# Substitutions in an antibody Fv against HypA/HybF

The target was the hydrogenase nickel incorporation protein HypA/HybF from Bacteroidota.

Target sequence: MIVKCKNCLPKEGIDIPDFAIAEKSKLMALTVQSPLHSTKYIIDNFKLSHRDAKYIVTHINKIYGQCNRCKFDHLDEEYMSCPECGALNFNWKTDNGGEI

Starting Fv, with heavy (HC) and light (LC) chains each numbered sequentially: VH: QVQLVESGGGVVRPGRSLRLSCAASGFTFSSYNMNWVRQAPGKGLEWVAYIRRTGSSKYYRDSVKGRFTISRDDSKNTLYLQMNSLRTEDTAVYYCARDRQLDPKTLVYSGPFDVWGLGTTVTVSS VL: DIVMTQSPLSLSVTPGEPASISCRSSQSLLHGNGYVDVDWYLQKPGHSPQLLIYLVSNRASGVPDRFSGSGSGTEYTLKISRVEAEDVGVYYCMQDYYDPPTFGQGTKLEIK

A model of the two together, with the target as the first chain:
């Protein structure tokens, strides 16, 4: 699917993989450890360029519903622009938010 | 060995055109996004243009939009910059630069602009 | 465009002594997920630029461990623990997160 970040190259967006739920959870966890780890995971498992992997990683939300850029906290779609600041968000849910 | 070599620079009058070439070797050129970066005499680095690995998307700094065209020919491992309506402020050394990608064989990471060419000089003067 | 402001613009260092170069961005480059794309380049006299540090703190292949990078938000620093003669040249920071990519104005490092 195509996702767009207006402040990023390429401006027309990128075609991202249809990530499975387990892959989304993995990417969120890896990004918390280090954005390099999630970048490497995407490159290794989806054969994307570093720039396309960076495009994905920079938009992964830390917390469901919260914008990755500003304090807005009512995001309710998976792939959306924040209505307050316009930032692209990969607003993924964790399967087991309290499980470690 | 990974190498980028620019050519096509020269001395031209304002309003004229030049075409720069960047010959790539030692890596799979078709897999990489590519850039042009310039450096005016005695000045710093300035990004000029970008092209995706499929050629599908092209981006330019505002001051060159409509005058410069980036292109690539993957069968010749060559990046191009067509520069029309040249101005004195376009005087610079022009570098091609590779955007970093994971090499699927070595899995080496590096940052943006991980390989630079040798540069070619463009002088625009009356 | 993001403005990257380097300090100092010129630095004269005795061999074996440390050096520090700072770079300030016109707005925060830190994302809520911790991602930051600030990179450092060295242009030796008469040469093309070469990548030193990527993603704030990662050394490029072949770069000696006397080079280190750090920073967050709007403040980023390149440190050289012990300057050697081969380290002379102009150092540039760059951000490659916001469109377009933008460089600092450069810091010239010389040997005393």
């Amino acid at each position: 699917m195509i996702v767009k970040c207006k402040n990023c190259l390429p401006k027309e967006g990128i075609d991202i993989p249809d990530f499975a739920i387990a892959e989304k959870s993995k990417l969120m966890a890896l990004t918390v450890q280090s954005p390099l780890h999630s970048t490497k995971y995407i490159i290794d498992n989806f054969k994307l360029s570093h720039r396309d992997a960076k495009y994905i990683v920079t938009h992964i939300n830390k917390i469901y519903g919260q914008c990755n850029r500003c304090k807005f906290d009512h995001l309710d779609e998976e792939y959306m622009s924040c209505p307050e600041c316009g930032a692209l968000n990969f607003n993924w849910k964790t399967d087991n938010g309290g499980e470690i | 060995q990974v190498q980028l070599v620019e050519s096509g620079g020269g001395v031209v009058r304002p309003g004229r055109s030049l075409r720069l070439s960047c010959a790539a070797s030692g890596f799979t050129f078709s897999s990489y996004n590519m850039n042009w970066v310039r450096q005016a005499p005695g000045k710093g680095l300035e990004w000029v243009a970008y092209i995706r690995r499929t050629g599908s998307s092209k981006y330019y700094r505002d001051s060159v939009k409509g005058r410069f065209t980036i292109s690539r020919d993957d069968s010749k491992n060559t990046l191009y910059l067509q520069m029309n309506s040249l101005r004195t402020e376009d005087t610079a050394v022009y570098y091609c630069a590779r955007d970093r990608q994971l090499d699927p064989k070595t899995l080496v990471y590096s940052g943006p602009f991980d390989v630079w060419g040798l540069g070619t000089t463009v002088t625009v003067s009356s | 465009d993001i403005v990257m402001t380097q300090s100092p613009l010129s630095l004269s260092v005795t061999p074996g002594e440390p050096a520090s170069i700072s770079c300030r961005s016109s707005q925060s480059l830190l994302h809520g997920n911790g991602y930051v794309d600030v990179d450092w380049y060295l242009q030796k006299p008469g040469h093309s630029p070469q990548l030193l540090i990527y993603l704030v703190s990662n050394r490029a292949s072949g770069v000696p461990d006397r080079f280190s990078g750090s920073g967050s938000g709007t403040e980023y620093t390149l440190k050289i623990s012990r300057v050697e003669a081969e380290d002379v040249g102009v150092y540039y920071c760059m951000q490659d997160y916001y469109d377009p990519p933008t460089f600092g104005q450069g810091t010239k490092l010389e040997i005393k």

All structures were predicted, and each substitution's effect on binding was computed rather than measured.

## Design 1: HC S57D

HC S57D, in CDR-H2, scored below the starting design, which remained the parent. The serine had only grazed target Glu12. An aspartate there may have repelled that glutamate, but the variant had no reliable pose to confirm it.

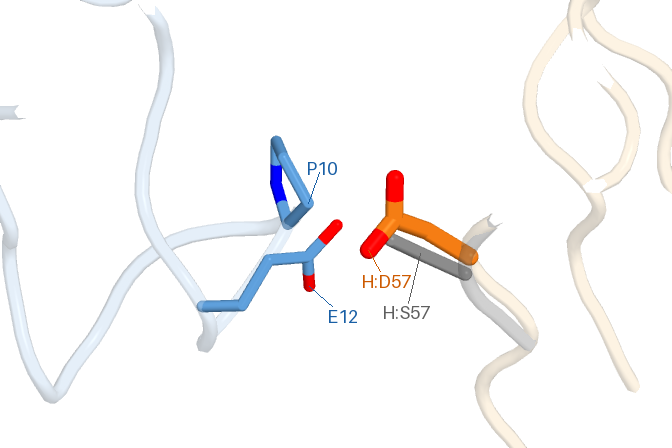
HC S57D overlaid on the parent's pose near target Pro10 and Glu12, with the old side chain gray, the new one orange and target residues blue. Here and below, any dashes link polar atoms that lie close in one sampled model; the discussion ignores those that don't recur across predictions.

## Design 2: HC R52P

Computed binding went down with HC R52P, also in CDR-H2. The arginine had formed a salt bridge with target Asp52, which proline cannot do. Loss of that pairing was the likely cause, although the new complex could not be modelled with confidence.

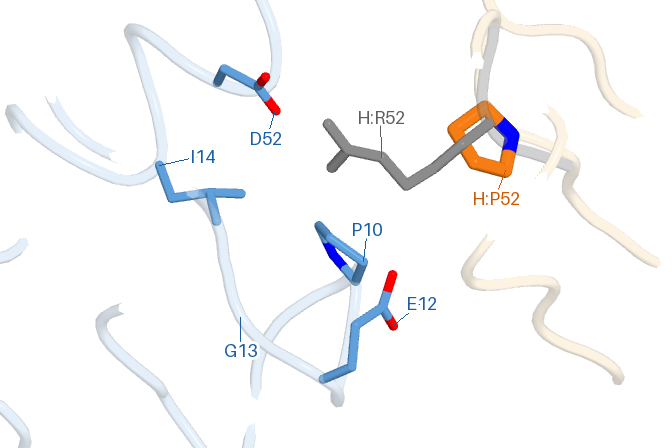
HC R52P overlaid on the parent's pose near target Pro10, Glu12, Ile14 and Asp52.

## Design 3: HC R52Y

HC R52Y was predicted to weaken binding. Tyrosine is large and can donate a hydrogen bond, but it has no positive charge to offer target Asp52. The pose was again uncertain, so this explanation rested on the parent's contacts.

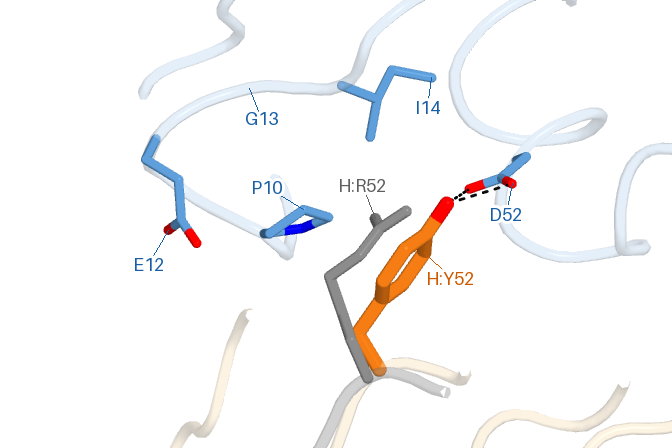
HC R52Y with target Pro10, Glu12, Ile14 and Asp52.

## Design 4: LC Y98D

LC Y98D, in CDR-L3, scored above the parent and was carried forward. The tyrosine had hydrogen-bonded to target Arg69, whereas the aspartate formed a salt bridge with it and packed against target Asn7. Charge pairing plausibly suited this loop arginine better than a neutral partner did.

Elsewhere, HC Leu107 reached target Lys40, LC Tyr97 shifted its packing from target Thr58 to Arg69, and LC Gly32 lost a backbone hydrogen bond to target Lys62.

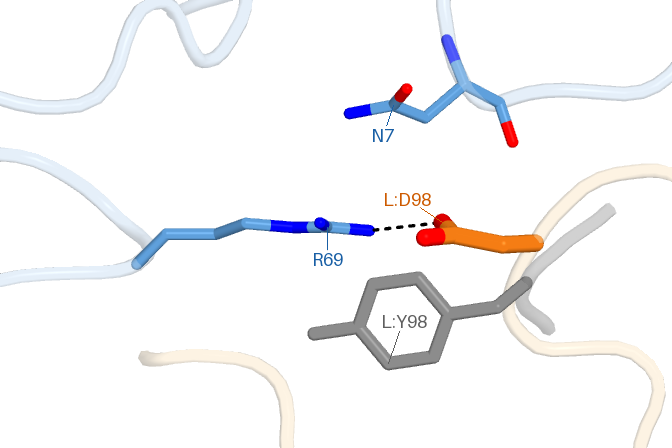
LC Y98D with target Asn7 and Arg69.

## Design 5: HC N33E

Predicted affinity was much higher with HC N33E, in CDR-H1, and this design became the parent. Both side chains hydrogen-bonded to target Ser49, and HC Leu107 lost its contact with target Lys40, so the contacts did not explain the gain. One possibility was longer-range attraction between the new carboxylate and nearby target Arg51.

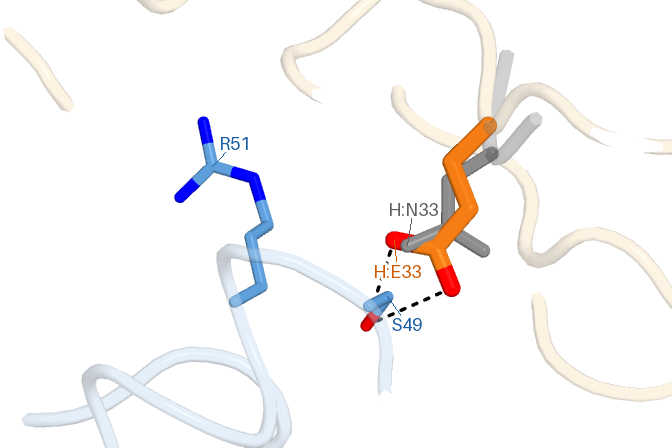
HC N33E with target Ser49 and Arg51.

## Design 6: HC R52Y

Repeated on the updated parent, HC R52Y lowered computed binding. The tyrosine merely brushed target Asp52, where arginine had made a salt bridge, and LC Tyr97 lost its hydrogen bond to target Arg69. Bulk apparently could not stand in for charge.

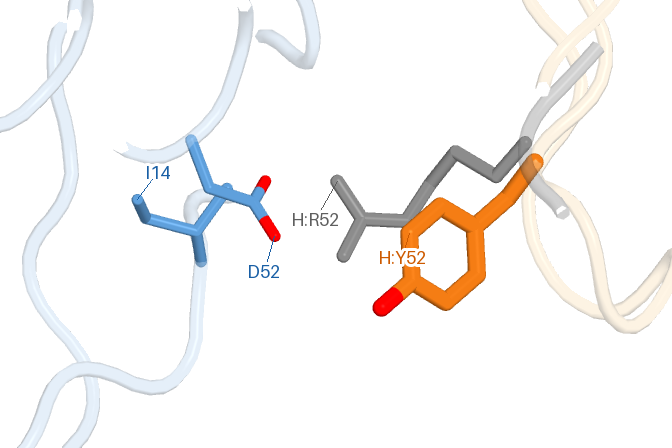
HC R52Y with target Ile14 and Asp52.

## Design 7: LC H31D

LC H31D, in CDR-L1, scored far below the parent. Histidine had packed against target Thr58 and hydrogen-bonded to its backbone. Aspartate kept only the packing, perhaps because a carboxylate cannot donate a hydrogen bond.

Packing was also lost between HC Tyr109 and target Leu36, and between LC Tyr35 and target Val57. New hydrogen bonds from CDR-L1 to target Lys62 and His50 evidently did not compensate.

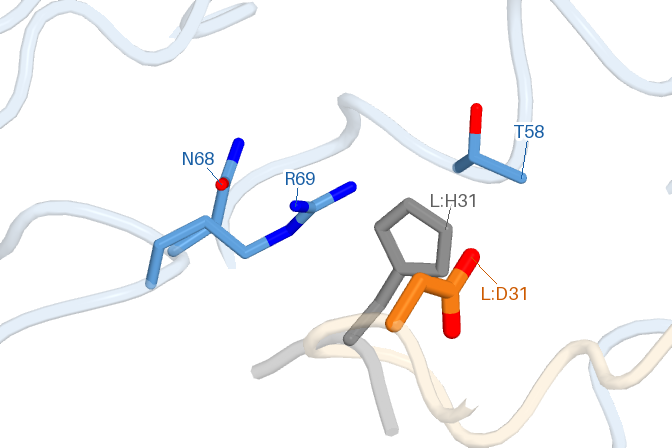
LC H31D with target Thr58, Asn68 and Arg69.

## Design 8: HC F113Y

HC F113Y, in CDR-H3, left predicted affinity essentially unchanged and was not kept. Either ring made only marginal contact with target Arg51, so the added hydroxyl seemed to have little to do. LC Asn33 gained packing against target Asn68 without a clear benefit.

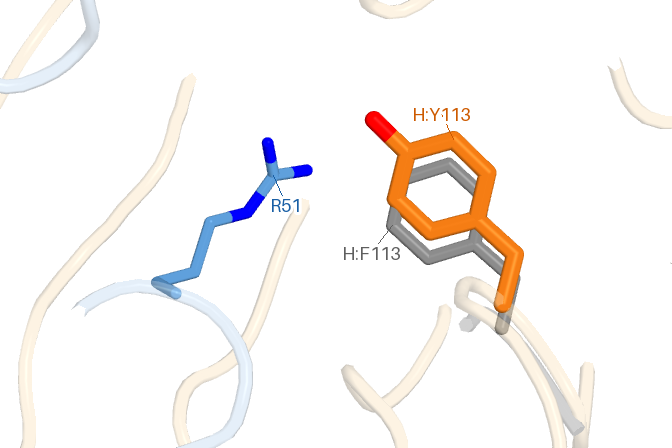
HC F113Y with target Arg51.

## Design 9: HC R52W

With HC R52W, predicted affinity was lower. The salt bridge to target Asp52 gave way to a glancing contact, although LC Asp99 picked up packing against target Asn7. Like proline and tyrosine, tryptophan removed the positive charge, the simplest explanation for their shared outcome.

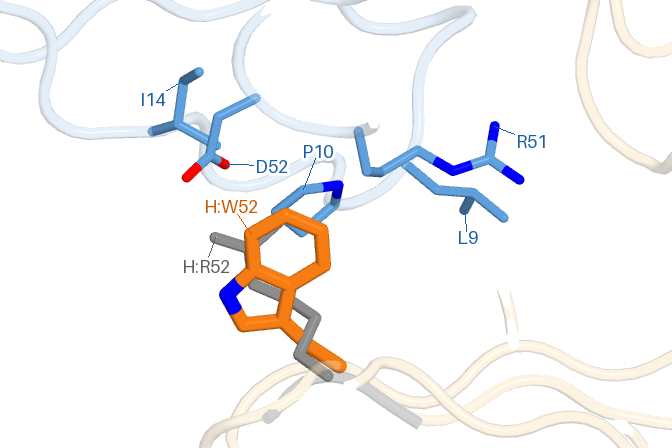
HC R52W, with the parent overlaid on the new pose, near target Leu9, Ile14, Arg51 and Asp52.

## Design 10: LC D96E

Computed binding held about level with LC D96E, in CDR-L3, and the parent was retained. Glutamate reproduced the aspartate's salt bridges to target Arg51 and Lys54, along with its backbone hydrogen bond to the lysine. This basic patch appeared to accept an acid of either length.

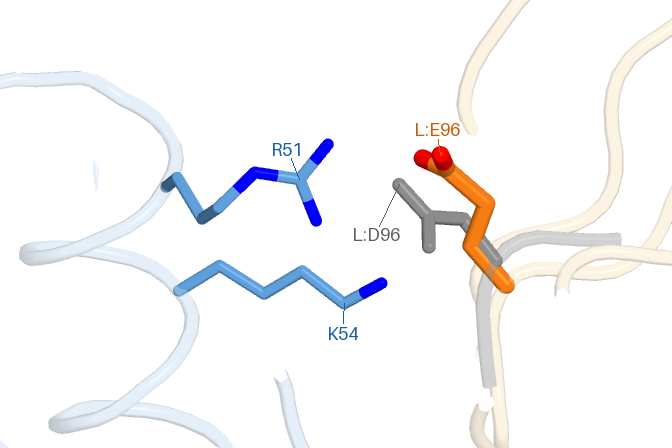
LC D96E with target Arg51 and Lys54.

## Design 11: LC Y35S

LC Y35S, in CDR-L1, was predicted to weaken binding greatly. The tyrosine had lain across target Pro35, Lys54, Val57 and Thr58, all in helices. Serine reached only the proline and threonine, probably leaving uncovered much of the nonpolar surface that the ring had buried.

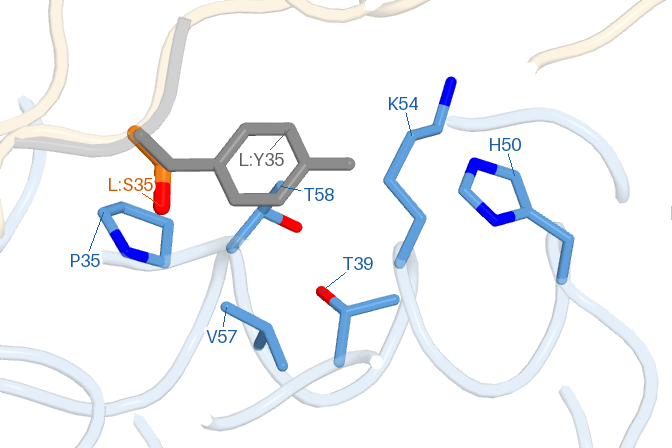
LC Y35S with target Pro35, Lys54, Val57 and Thr58.

## Design 12: LC N33D

Computed binding went down sharply with LC N33D, in CDR-L1. The asparagine had packed against target Thr31 and hydrogen-bonded to the backbone of target Val57 and Ile60. Aspartate has nearly the same shape but lacks the amide hydrogens that backbone carbonyls accept. That was a likely cause, though no dependable pose emerged.

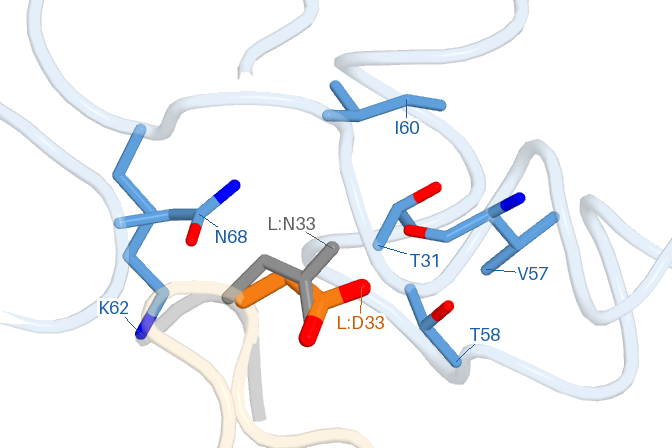
LC N33D with target Thr31, Val57, Ile60 and Asn68.

## Design 13: LC N33P

LC N33P scored far below the parent. Proline rested against target Thr31 and Thr58 but made neither of the asparagine's hydrogen bonds, again suggesting a need for a donor. In addition, LC Tyr35 lost contact with target Val57, and HC Arg100 approached the like-charged target Lys54. Extra CDR-H3 packing against target Lys40 did not offset these changes.

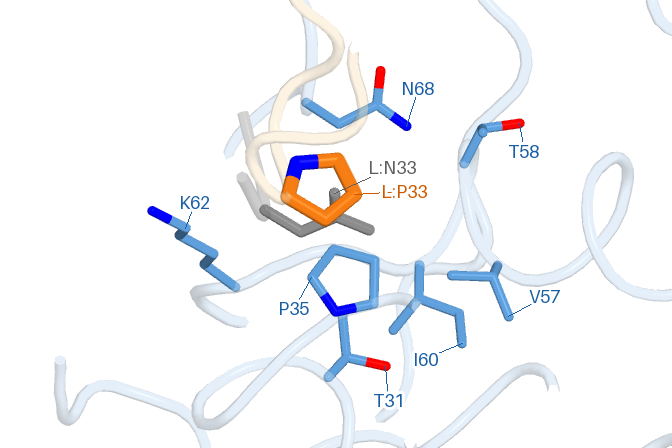
LC N33P with target Thr31, Val57, Thr58 and Ile60.

## Design 14: LC Y97S

LC Y97S, in CDR-L3, was predicted to strengthen binding and gave the new parent. Tyrosine had packed against and hydrogen-bonded to target Arg69, while serine only skimmed target Lys54 and Thr58.

The benefit may have been indirect. With the ring gone, target Arg69 gained packing and a hydrogen bond from LC His31, plus a backbone hydrogen bond from LC Ser28. This apparently outweighed losing the hydrogen bond from HC Glu33 to target Ser49 and some CDR-L1 packing against target Val57 and Lys54.

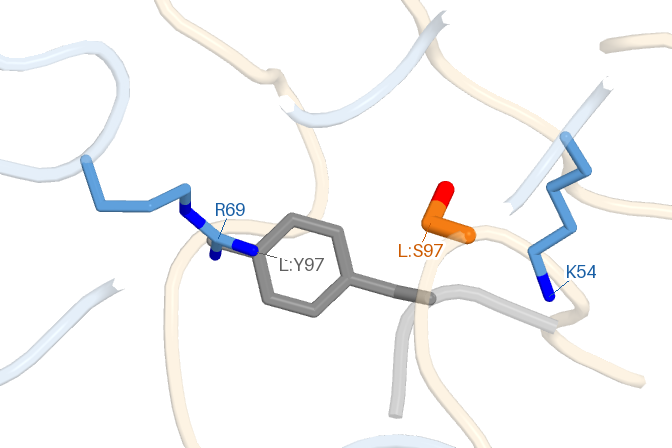
LC Y97S with target Lys54 and Arg69.

## Design 15: LC H31D

On this parent, LC H31D gave much lower predicted affinity. Histidine had packed against target Thr58 and Arg69 and hydrogen-bonded to the latter; aspartate scarcely reached either. LC Gly32 and Asn33 also each lost a backbone hydrogen bond to target Asn68. Placing an acid near an arginine was not enough to create a salt bridge, and the histidine's shape and hydrogen bonding seemed to matter more.

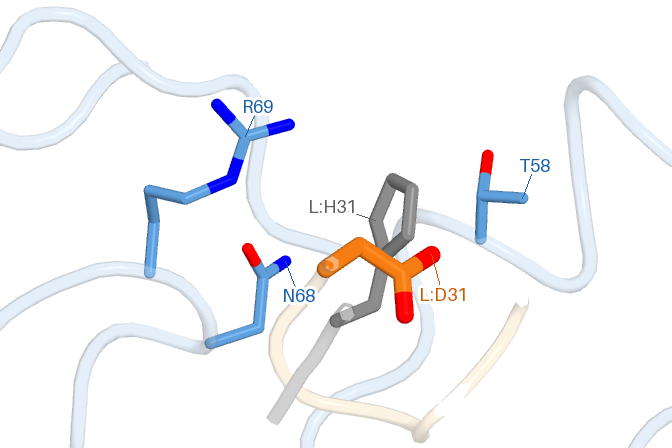
LC H31D with target Thr58, Asn68 and Arg69.

## Design 16: LC Y35H

LC Y35H scored below the parent. Both rings packed against target Pro35, Lys54 and Thr58, so the contacts alone gave no explanation. Taken with the serine variant, the result suggested that a larger ring covered this surface better.

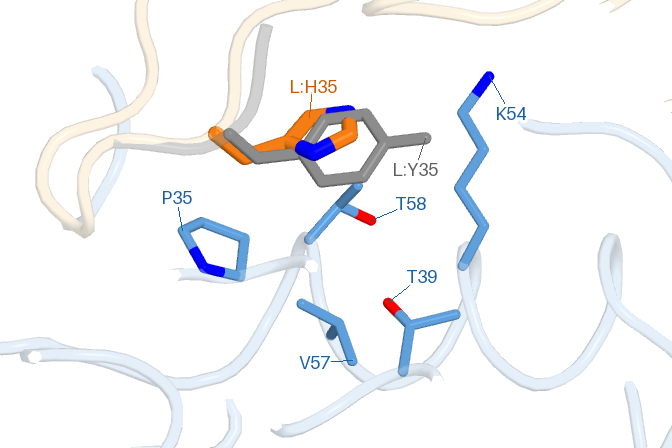
LC Y35H with target Pro35, Lys54, Val57 and Thr58.

## Design 17: LC D99E

Computed binding went down with LC D99E, in CDR-L3. Glutamate kept the aspartate's packing against target Cys8 and Leu9, its hydrogen bond to that leucine's backbone and its salt bridge with target Lys54. It even added a bridge to target Arg51, while HC Glu33 gained contacts with target Ser49 and Arg51. The contacts did not account for the drop, though the longer side chain may have been costlier to hold in place.

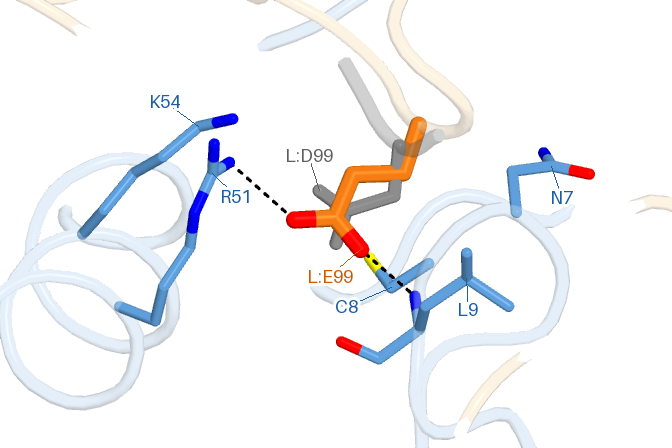
LC D99E with target Cys8, Leu9, Arg51 and Lys54.

## The final design and what the predictions favored

Design 14 was the best overall. It combined LC Y98D, HC N33E and LC Y97S, and its predicted affinity was far higher than the starting design's.

Final sequence: VH: QVQLVESGGGVVRPGRSLRLSCAASGFTFSSYEMNWVRQAPGKGLEWVAYIRRTGSSKYYRDSVKGRFTISRDDSKNTLYLQMNSLRTEDTAVYYCARDRQLDPKTLVYSGPFDVWGLGTTVTVSS VL: DIVMTQSPLSLSVTPGEPASISCRSSQSLLHGNGYVDVDWYLQKPGHSPQLLIYLVSNRASGVPDRFSGSGSGTEYTLKISRVEAEDVGVYYCMQDSDDPPTFGQGTKLEIK

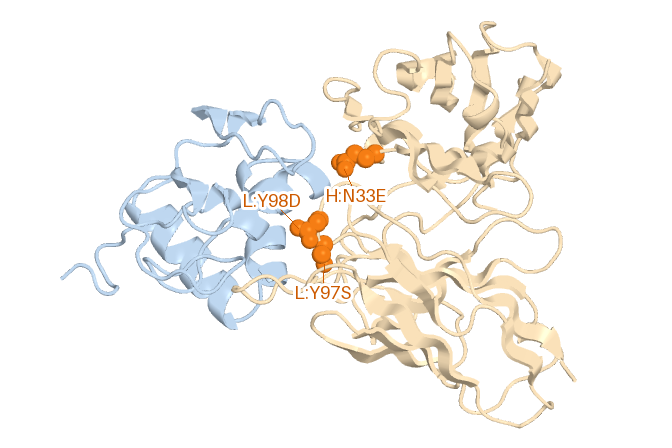
The final complex, with the target pale blue, the binder pale orange and the side chains that differ from the start as orange spheres.

The predictions favored acids facing the target's basic residues: LC Asp98 at target Arg69, either acid at LC position 96 for target Arg51 and Lys54, and LC Asp99 at that same lysine. They also preferred HC Glu33 beside target Ser49, and the positive HC Arg52 opposite target Asp52.

In CDR-L1, they favored the large ring of LC Tyr35 against the target's helices, the amide of LC Asn33 against its backbone, and LC His31 at target Thr58 and Arg69. A small serine at LC position 97 appeared to leave room for that last contact.

The changes to avoid, by these predictions, were removing the charge of HC Arg52, shrinking LC Tyr35, taking the donor from LC Asn33, lengthening LC Asp99, and placing aspartate at LC position 31 or HC position 57.